# A minibinder against a Pseudonocardiaceae DNA processing protein

The target is a DNA processing protein from Pseudonocardiaceae, possibly a single domain of it.

Target sequence: MTITDLLAARAFLLRATEPPAPAVGAFVVAHGPVEAVERIRSGAAPQAVLQEICNPRSRIDDDLAAIDAGRGRLLTPDDPGWPHGAFHSLSEHGLGAPLGLWVRGNAGLAESTRAAVSVVGSRAATGYGEHVAKTLGMDLSRSGVTVLASGAYGIDGHAHCGALLGPTPPIAVLACGVDVAYPQGHARLLDSVAHNGLLISEYPFGTRPTRPRFAARGRLLAALGVATVVVEAGLRSGAVAVAYTAAALGRRVYGVPGPITSAASTGVTDLFRAGVATPIAAADHITHQEGIR

Starting binder, 91 residues: RRRRHERLRRQLLELFDEFVDSDFDDSDDRKVYSKLEEIFNDFASRHGFDDDVYYRLEEAFDDFRSAIKSGGNPDDALFELFDALLDLLFD

The predicted pose of the binder on its target:
Amino acid sequence: MTITDLLAARAFLLRATEPPAPAVGAFVVAHGPVEAVERIRSGAAPQAVLQEICNPRSRIDDDLAAIDAGRGRLLTPDDPGWPHGAFHSLSEHGLGAPLGLWVRGNAGLAESTRAAVSVVGSRAATGYGEHVAKTLGMDLSRSGVTVLASGAYGIDGHAHCGALLGPTPPIAVLACGVDVAYPQGHARLLDSVAHNGLLISEYPFGTRPTRPRFAARGRLLAALGVATVVVEAGLRSGAVAVAYTAAALGRRVYGVPGPITSAASTGVTDLFRAGVATPIAAADHITHQEGIR
Amino acid sequence: RRRRHERLRRQLLELFDEFVDSDFDDSDDRKVYSKLEEIFNDFASRHGFDDDVYYRLEEAFDDFRSAIKSGGNPDDALFELFDALLDLLFD
């Protein structure tokens, strides 16, 4: 059994499933990735596993060629750089740990996420929200904290911009292939994150986002951060969903106060009223509470 | 200076946030489609667009209508509309 055989098996599983795939994940733990793929391809696997296989004839030749060309790499639970603790919490809560992660960038994922904070919020941010997200990103980075965000327009993008002004490389967690510039207006931002930090994704090269993929990606933001900060969000926002997932995983949730008359802050205000989020006014309110300098 | 595009960008991003909302219901697809059509018409009436952008958007509008009639997946068509309009407004 070679490293190439392990990578090929994981690449196949990532193309053949639509994450989260908890039954496939458990099957891989029980049998190893190579045997699991052999049994899945032959139909010799439990029905729960086979039900998670969307594309049983997936081809990975292009994925392996992309790795050989240096366009990305595949990080797996078999690597020493895998953040086992963070993703074990997903498995424990039935949310499905990733089978592997496509990565652009040279930073180590487990190392980078030892002290990481997810900064999330609306795409339709206000000027206040944009400014706060950027300032938080910069101040967290200056404190040695890795900023995790989605790369989206609005809050997340400004958090990345801020973090790139500091010394601690940020991470973008994507709902598309690491080779796909999404959104298009952040193509240069995402290249800067890849160059200085990491782009990570459960989705293979060429994959475009979907609504379920945005939701599935959210659980990775919740799990990889030691905490989650919601800067601005509407009541039913995906950022609020990330916050609730983070809380369910035992992570602390923080929120940025906004005007009670602002529709952009209704989700954050609701998180305060629910007792889920603690209000903050500065990055050191997070770093002191989490015991990070 | 780009205040008109800023308003349209915000409208589009608010709608996109709603579209990708965890509680989004398939019955809301027609409402999203109608709002996207309004944004497209507003932009086109003031600025025009080149033939490639026009045909990309018209194809996506047609795909949505076909998906509704045939029971296909209208989300792909809505995503194409969002992507085309976002690319246009953030270009």
């Amino acid at each position: 059994m070679t490293i190439t055989d392990l990578l090929a098996a994981r690449a196949f599983l990532l193309r053949a499933t639509e994450p989260p795939a908890p039954a496939v994940g458990a099957f891989v733990v029980a049998h190893g990735p190579v045997e699991a793929v052999e049994r899945i391809r032959s139909g010799a696997a439990p029905q729960a596993v086979l039900q998670e296989i969307c594309n049983p004839r997936s081809r990975i030749d292009d994925d392996l060629a992309a790795i050989d060309a240096g366009r990305g790499r595949l990080l797996t639970p078999d690597d020493p750089g895998w953040p086992h603790g963070a993703f074990h919490s997903l498995s424990e809560h039935g949310l499905g740990a990733p089978l592997g992660l496509w990565v652009r960038g040279n930073a180590g994922l487990a190392e980078s996420t030892r002290a990481a904070v997810s900064v999330v919020g609306s795409r339709a941010a206000t000027g206040y929200g944009e400014h706060v997200a950027k300032t938080l990103g910069m101040d967290l980075s200056r404190s040695g904290v890795t900023v995790l965000a989605s790369g989206a327009y609005g809050i997340d993008g400004h958090a990345h911009c801020g973090a790139l002004l500091g010394p601690t490389p940020p991470i973008a967690v994507l709902a598309c292939g690491v080779d796909v510039a999404y959104p298009q207006g952040h193509a240069r931002l995402l290249d800067s994150v890849a160059h200085n930090g990491l782009l990570i994704s459960e989705y293979p090269f060429g994959t475009r986002p979907t609504r379920p993929r945005f939701a599935a990606r959210g659980r990775l933001l919740a799990a990889l951060g030691v905490a989650t900060v919601v800067v601005e969000a509407g009541l039913r926002s995906g950022a609020v969903a990330v916050a609730y997932t983070a809380a369910a995983l035992g992570r602390r949730v923080y929120g940025v106060p906004g005007p009670i008359t602002s529709a952009a802050s209704t989700g954050v205000t609701d998180l305060f009223r629910a007792g889920v989020a603690t209000p903050i006014a500065a990055a050191d309110h997070i770093t002191h509470q989490e015991g990070i300098r | 200076r780009r205040r008109r595009h800023e308003r349209l960008r915000r409208q589009l991003l608010e709608l996109f946030d709603e579209f990708v909302d965890s509680d989004f219901d398939d019955s809301d697809d027609r409402k999203v489609y109608s709002k996207l059509e309004e944004i497209f018409n507003d932009f086109a009436s003031r600025h025009g667009f080149d033939d490639d952008v026009y045909y990309r958007l018209e194809e996506a509008f047609d795909d949505f209508r076909s998906a509704i009639k045939s029971g296909g997946n209208p989300d792909d068509a809505l995503f194409e509309l969002f992507d085309a309009l976002l690319d246009l407004l953030f270009d």

The target site was mostly loops, including Ser122 to Ala125, Tyr153, Tyr182 to Gly185, Arg208 to Thr210 and Arg236, alongside the helical Arg211 and Phe214. The binder met it with helix 1, the following loop and helix 4. Residues numbered above 91 belong to the target, and all replacements were in the binder.

All structures and effects were computed, and none was confirmed by experiment. Each mutant was built on and compared with the working design, the best one up to that point.

## Binder helix 1 and its neighbours

Phe16→Leu/Leu86→Val was predicted to be damaging. Phe16 had rested against target Arg123 and Phe214, whereas leucine reached only Arg123. Val86 moved against target Tyr153, and binder Asp83 exchanged its bonds to Tyr182 and Arg208 for one to the Gln184 backbone. Either replacement could have been responsible.

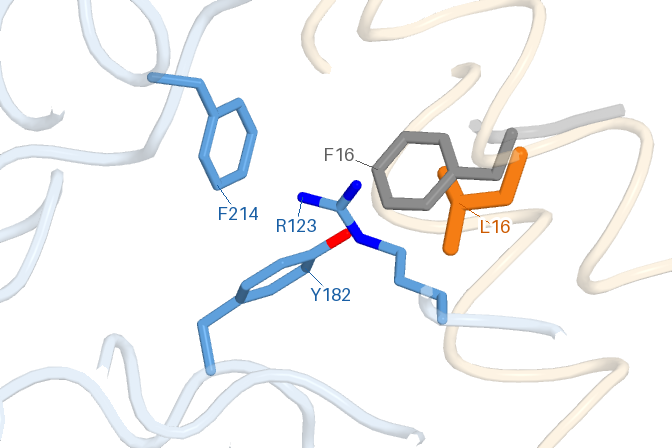
Phe16→Leu with target Arg123, Tyr182 and Phe214, showing the old side chain in gray, the new in orange and the target in blue. Dashes in these pictures mark polar contacts in a single prediction; only those that persist from model to model count as bonds in the text.

Phe16→Tyr/Val20→Tyr/Asp23→Glu was predicted to be severely damaging. Tyr16 traded target Phe214 for a hydrogen bond to Tyr182, and Tyr20 extended to Arg211, which lost contact with binder Phe24 and Phe79. The bulkier residue 20 may have crowded them out.

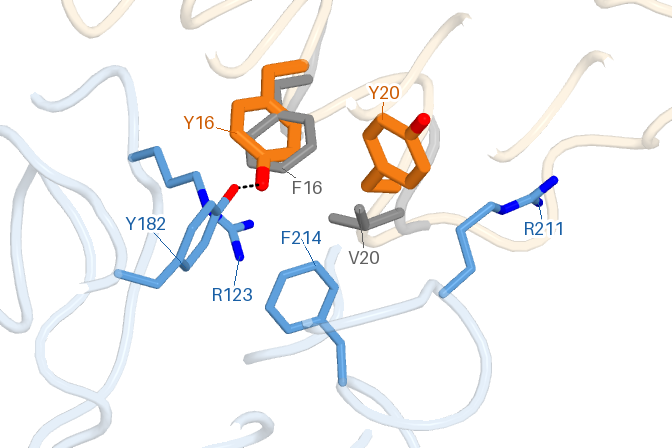
Phe16→Tyr/Val20→Tyr with target Arg123, Tyr182, Arg211 and Phe214.

The prediction for Glu14→Ala/Phe16→Asn/Asp91→Gln was that it would be tolerated, with no gain. Ala14 and Asn16 only grazed target Ala124 and Arg123, and residue 91 stayed off the interface. Binder Val20 now leaned on Arg123, perhaps making up for the missing ring.

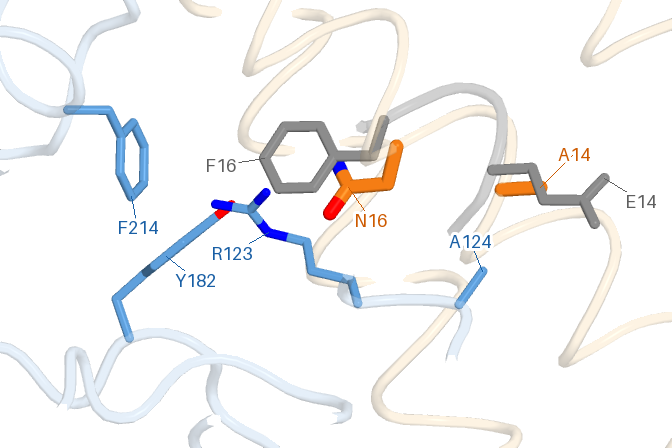
Glu14→Ala/Phe16→Asn with target Arg123, Ala124 and Phe214.

Arg10→Lys/Asp23→Phe/Asp75→Asn was also predicted to be tolerated. Lysine kept arginine's hydrogen bond to the target Ala125 backbone. At target Arg211, Asn75 offered a hydrogen bond in place of a salt bridge, while Phe23 gained contact as binder Phe24 lost it.

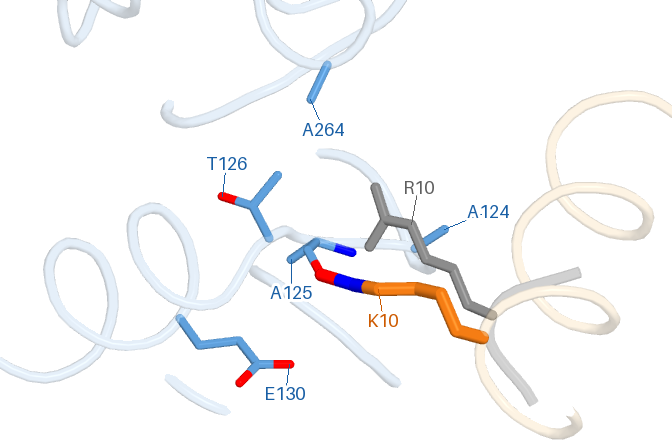
Arg10→Lys with target Ala124, Ala125 and Thr126.

Leu13→Ile/Glu14→Ala/Asp17→Glu came out as damaging in the prediction. Ile13 retained leucine's partners, target Arg123, Ala124 and Tyr153, while Ala14 largely withdrew from Ala124. The longer Glu17 kept the Arg123 salt bridge and backbone hydrogen bond but lost Ser122 and the bond to Ala124, suggesting a looser fit to this loop.

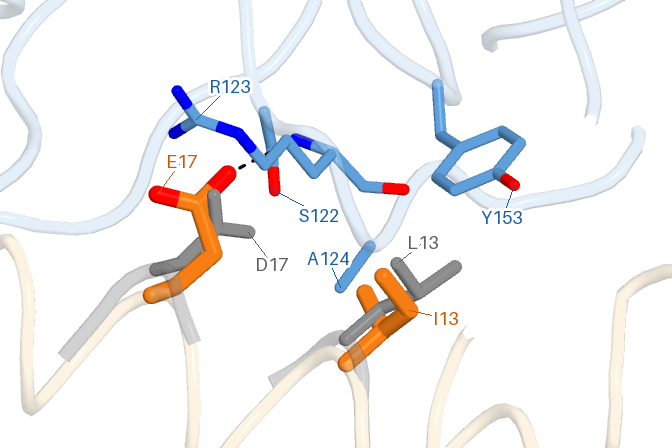
Leu13→Ile/Asp17→Glu with target Ser122, Arg123, Ala124 and Tyr153.

Arg10→Glu/Leu13→His/Asp26→Gly was predicted to be severely damaging, and the binder could not be placed reliably. The mutant put a polar ring at Leu13's hydrophobic contact and removed the side chains bonded to target Ala125 and Arg211. Their separate effects were unknown.

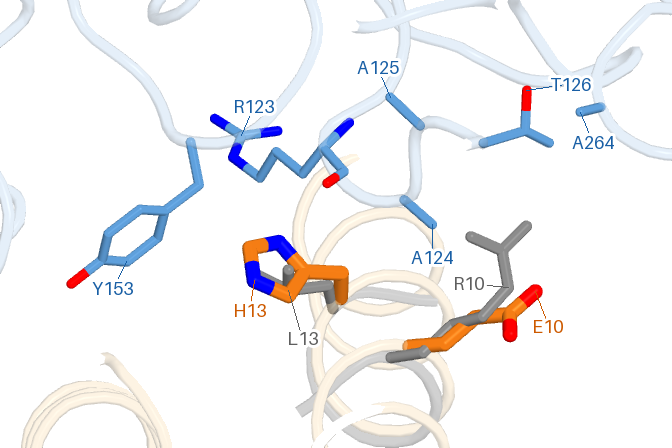
Arg10→Glu/Leu13→His with target Arg123, Ala124, Ala125 and Tyr153.

## The binder loop and flanking helices

For Phe19→Gln/Ser22→Leu, the predicted effect was severely damaging, with no dependable binding mode. Phe19 had lain against target Arg211 and hydrogen-bonded to it through the backbone, while Ser22 had only brushed Arg236 and Ala241. Losing the ring or enlarging residue 22 may have disturbed the end of helix 1.

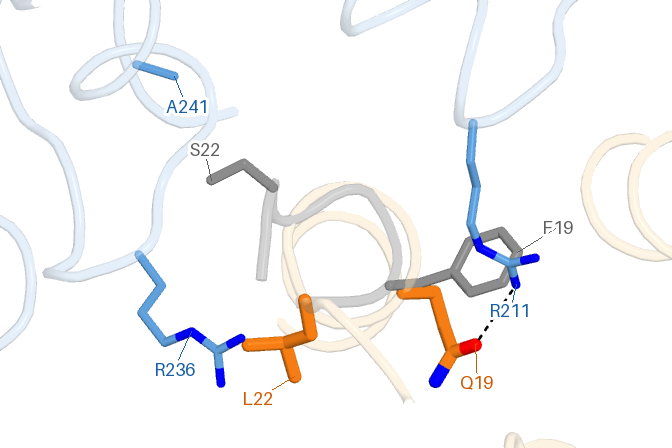
Phe19→Gln/Ser22→Leu with target Arg211, Arg236 and Ala241.

Arg10→Asn/Glu14→Asp/Phe16→Leu was predicted to be tolerated. The shorter residues 10 and 14 hardly reached target Ala124, and the Ala125 hydrogen bond disappeared. Leu16 again missed target Phe214, which cast suspicion on Val86 in the first mutant, although the accompanying replacements differed.

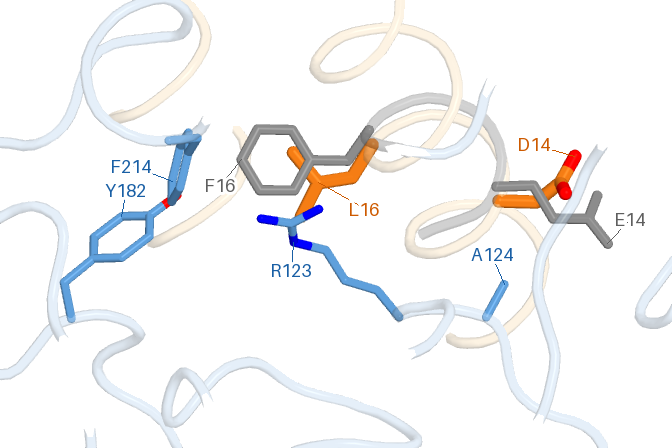
Glu14→Asp/Phe16→Leu with target Arg123, Ala124 and Phe214.

Phe24→Ala/Glu58→Ser left the prediction essentially unchanged. Alanine gave up most of the ring's contact with target Arg211, but binder Ser22 gained a hydrogen bond to that arginine, possibly compensating. Residue 58, in helix 3, made no lasting target contact.

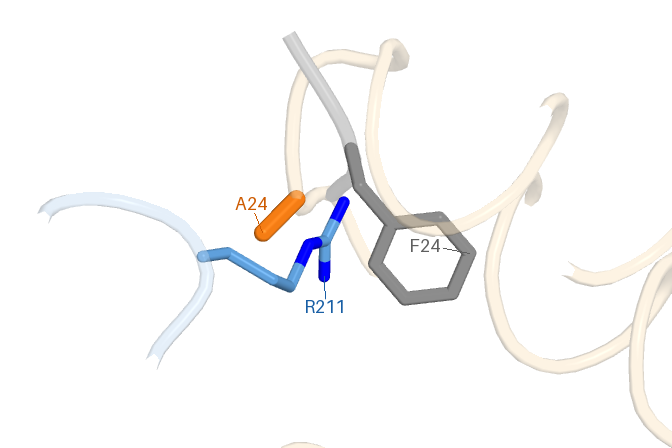
Phe24→Ala with target Arg211, the old binder superimposed on the new pose.

Phe16→His/Asp83→Gly/Asp87→Tyr was predicted to be damaging. His16 swapped target Phe214 for a hydrogen bond to Tyr182, and Tyr87 spread from Gln184 onto Gly185. Gly83 lost aspartate's bonds to target Tyr182 and Arg208, and glycine tends to weaken helices, making it a plausible cause.

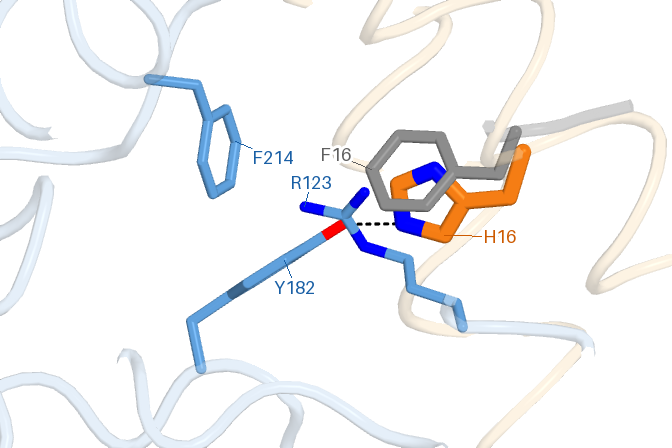
Phe16→His with target Arg123, Tyr182 and Phe214.

Asp21→Gly/Ser22→Ala was tolerated, according to the prediction. Gly21 lost most of aspartate's contact with target Arg236, and Ala22 remained as peripheral as serine. Neither original side chain appeared essential.

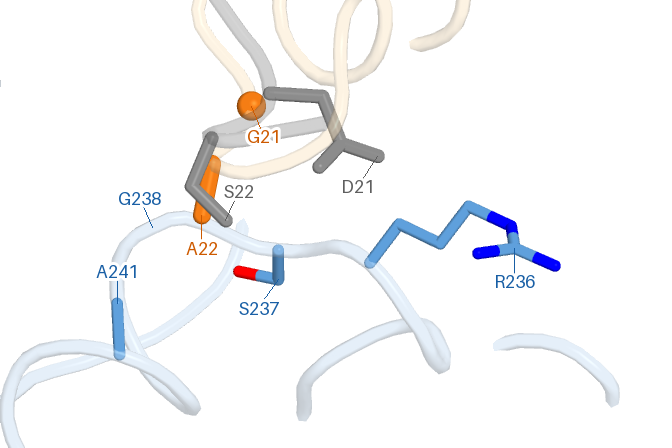
Asp21→Gly/Ser22→Ala with target Arg236 and Ala241.

## Binder helices 1 and 4 across the site

Leu13→Val/Asp21→Thr was predicted to be severely damaging, although Thr21 gained a hydrogen bond to the target Arg236 backbone. Valine no longer reached target Tyr153, and binder Asp17 lost its Ser122 contact and Ala124 hydrogen bond. The shorter, β-branched residue 13 may have seated the helix poorly.

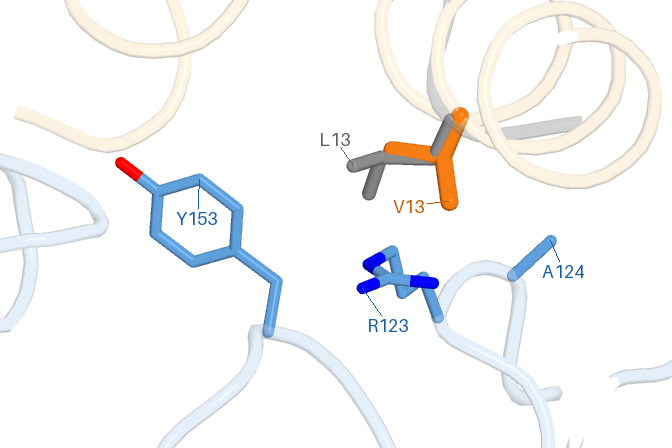
Leu13→Val with target Arg123, Ala124 and Tyr153.

Ser22→Trp/Phe79→Asp also had a severely damaging predicted effect, leaving the binder's position uncertain. Phe79 had covered target Pro209, Thr210, Arg211 and Phe214, a largely nonpolar surface unlikely to suit a small charged group. The bulk of Trp22 could also have contributed.

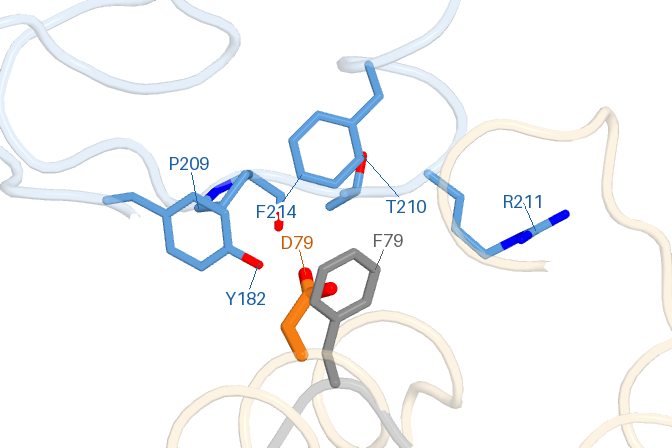
Phe79→Asp with target Pro209, Thr210, Arg211 and Phe214.

Leu13→Met/Glu14→Ile/Asp17→Lys was predicted to be severely damaging and yielded no trustworthy complex. Asp17 had paired with target Arg123 and accepted backbone hydrogen bonds from Arg123 and Ala124. Lysine could do neither and would probably be repelled, though the other replacements were not tested separately.

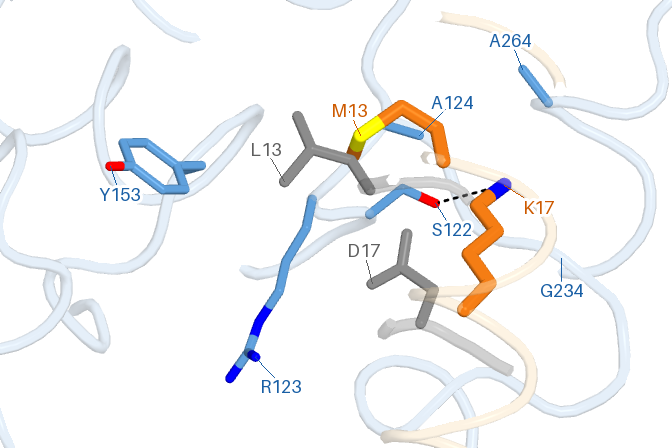
Leu13→Met/Asp17→Lys with target Ser122, Arg123, Ala124 and Tyr153.

Arg7→Glu/Arg10→His/Phe24→Pro was predicted to be advantageous and became the working design. His10 lay against target Ala124 instead of bonding to Ala125. Pro24 only skimmed target Arg211, and binder Ser22 gained a hydrogen bond there, as it had with Ala24. Glu7 made no stable contact. The contacts did not clearly explain the gain, but less positive charge may have suited this arginine-rich site.

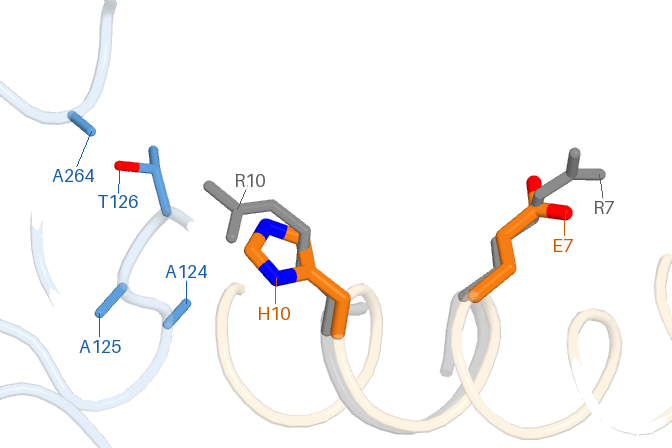
Arg7→Glu/Arg10→His with target Ala124, Ala125 and Thr126.

On this new background, Phe16→Trp/Asp17→Glu/Asp23→Gly was predicted to be tolerated and was not kept. Residue 16 shifted from target Arg123 to Phe214, and the Gly23 backbone hydrogen-bonded to Arg211. Glu17 again kept the Arg123 salt bridge and lost the Ala124 bond, so that loss alone seemed insufficient to explain the earlier setbacks.

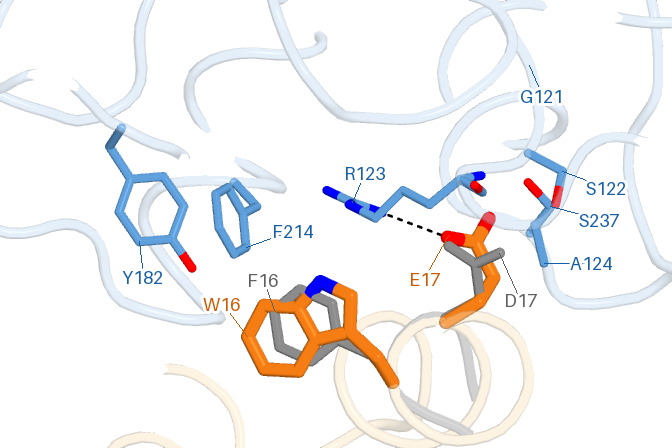
Phe16→Trp/Asp17→Glu with target Ser122, Arg123, Ala124 and Phe214.

Phe16→Gln/Phe79→Ile proved advantageous in the prediction and was carried forward. Gln16 stayed against target Arg123 and took over hydrogen bonding to Tyr182 from binder Asp83. Ile79 preserved all of phenylalanine's partners, and binder Glu80 gained a salt bridge to Arg208. Both new bonds had also appeared in damaging mutants, so the benefit may have depended on keeping the surrounding packing intact.

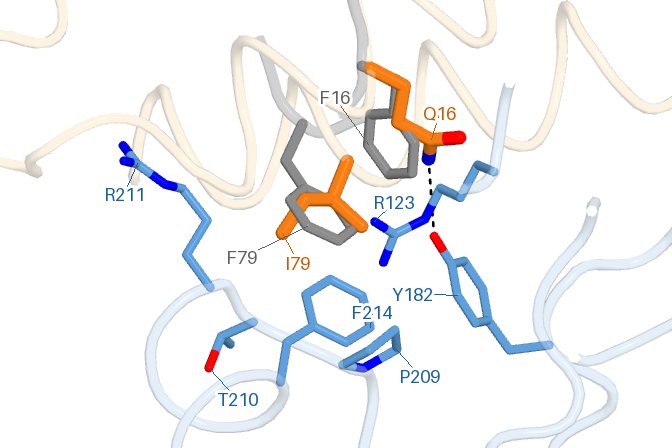
Phe16→Gln/Phe79→Ile with target Arg123, Tyr182, Pro209, Arg211 and Phe214.

## The whole interface

The best design was Arg7→Glu/Arg10→His/Phe16→Gln/Phe24→Pro/Phe79→Ile. It was predicted to improve on the start, and its interface was modelled with confidence.

Final binder: RRRRHEELRHQLLELQDEFVDSDPDDSDDRKVYSKLEEIFNDFASRHGFDDDVYYRLEEAFDDFRSAIKSGGNPDDALIELFDALLDLLFD

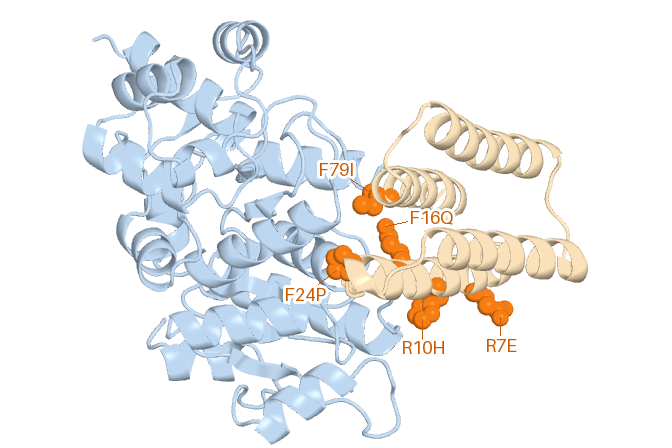
The final complex, with the target pale blue, the binder pale orange and the changed side chains as orange spheres.

The predictions favored leucine at binder position 13, spanning target Arg123, Ala124 and Tyr153, and an acid at 17 to pair with Arg123. They favored a hydrophobic isoleucine or phenylalanine at 79, over the target surface from Pro209 to Phe214. Binder Phe19 and Val20 were best left in place, as was Asp83, part of an acidic group with Asp75 and Glu80 facing target Arg208 and Arg211. Binder positions 10, 14, 16, 23 and 24 accepted varied side chains, with His10, Gln16 and Pro24 in the best combination.

Because replacements always came in groups, the warnings remained inferences. The predictions argued against replacing binder Leu13, and against positive charge at 17, negative charge at 79, glycine at 83, loss of the ring at 19, and bulky side chains at 20 or 22.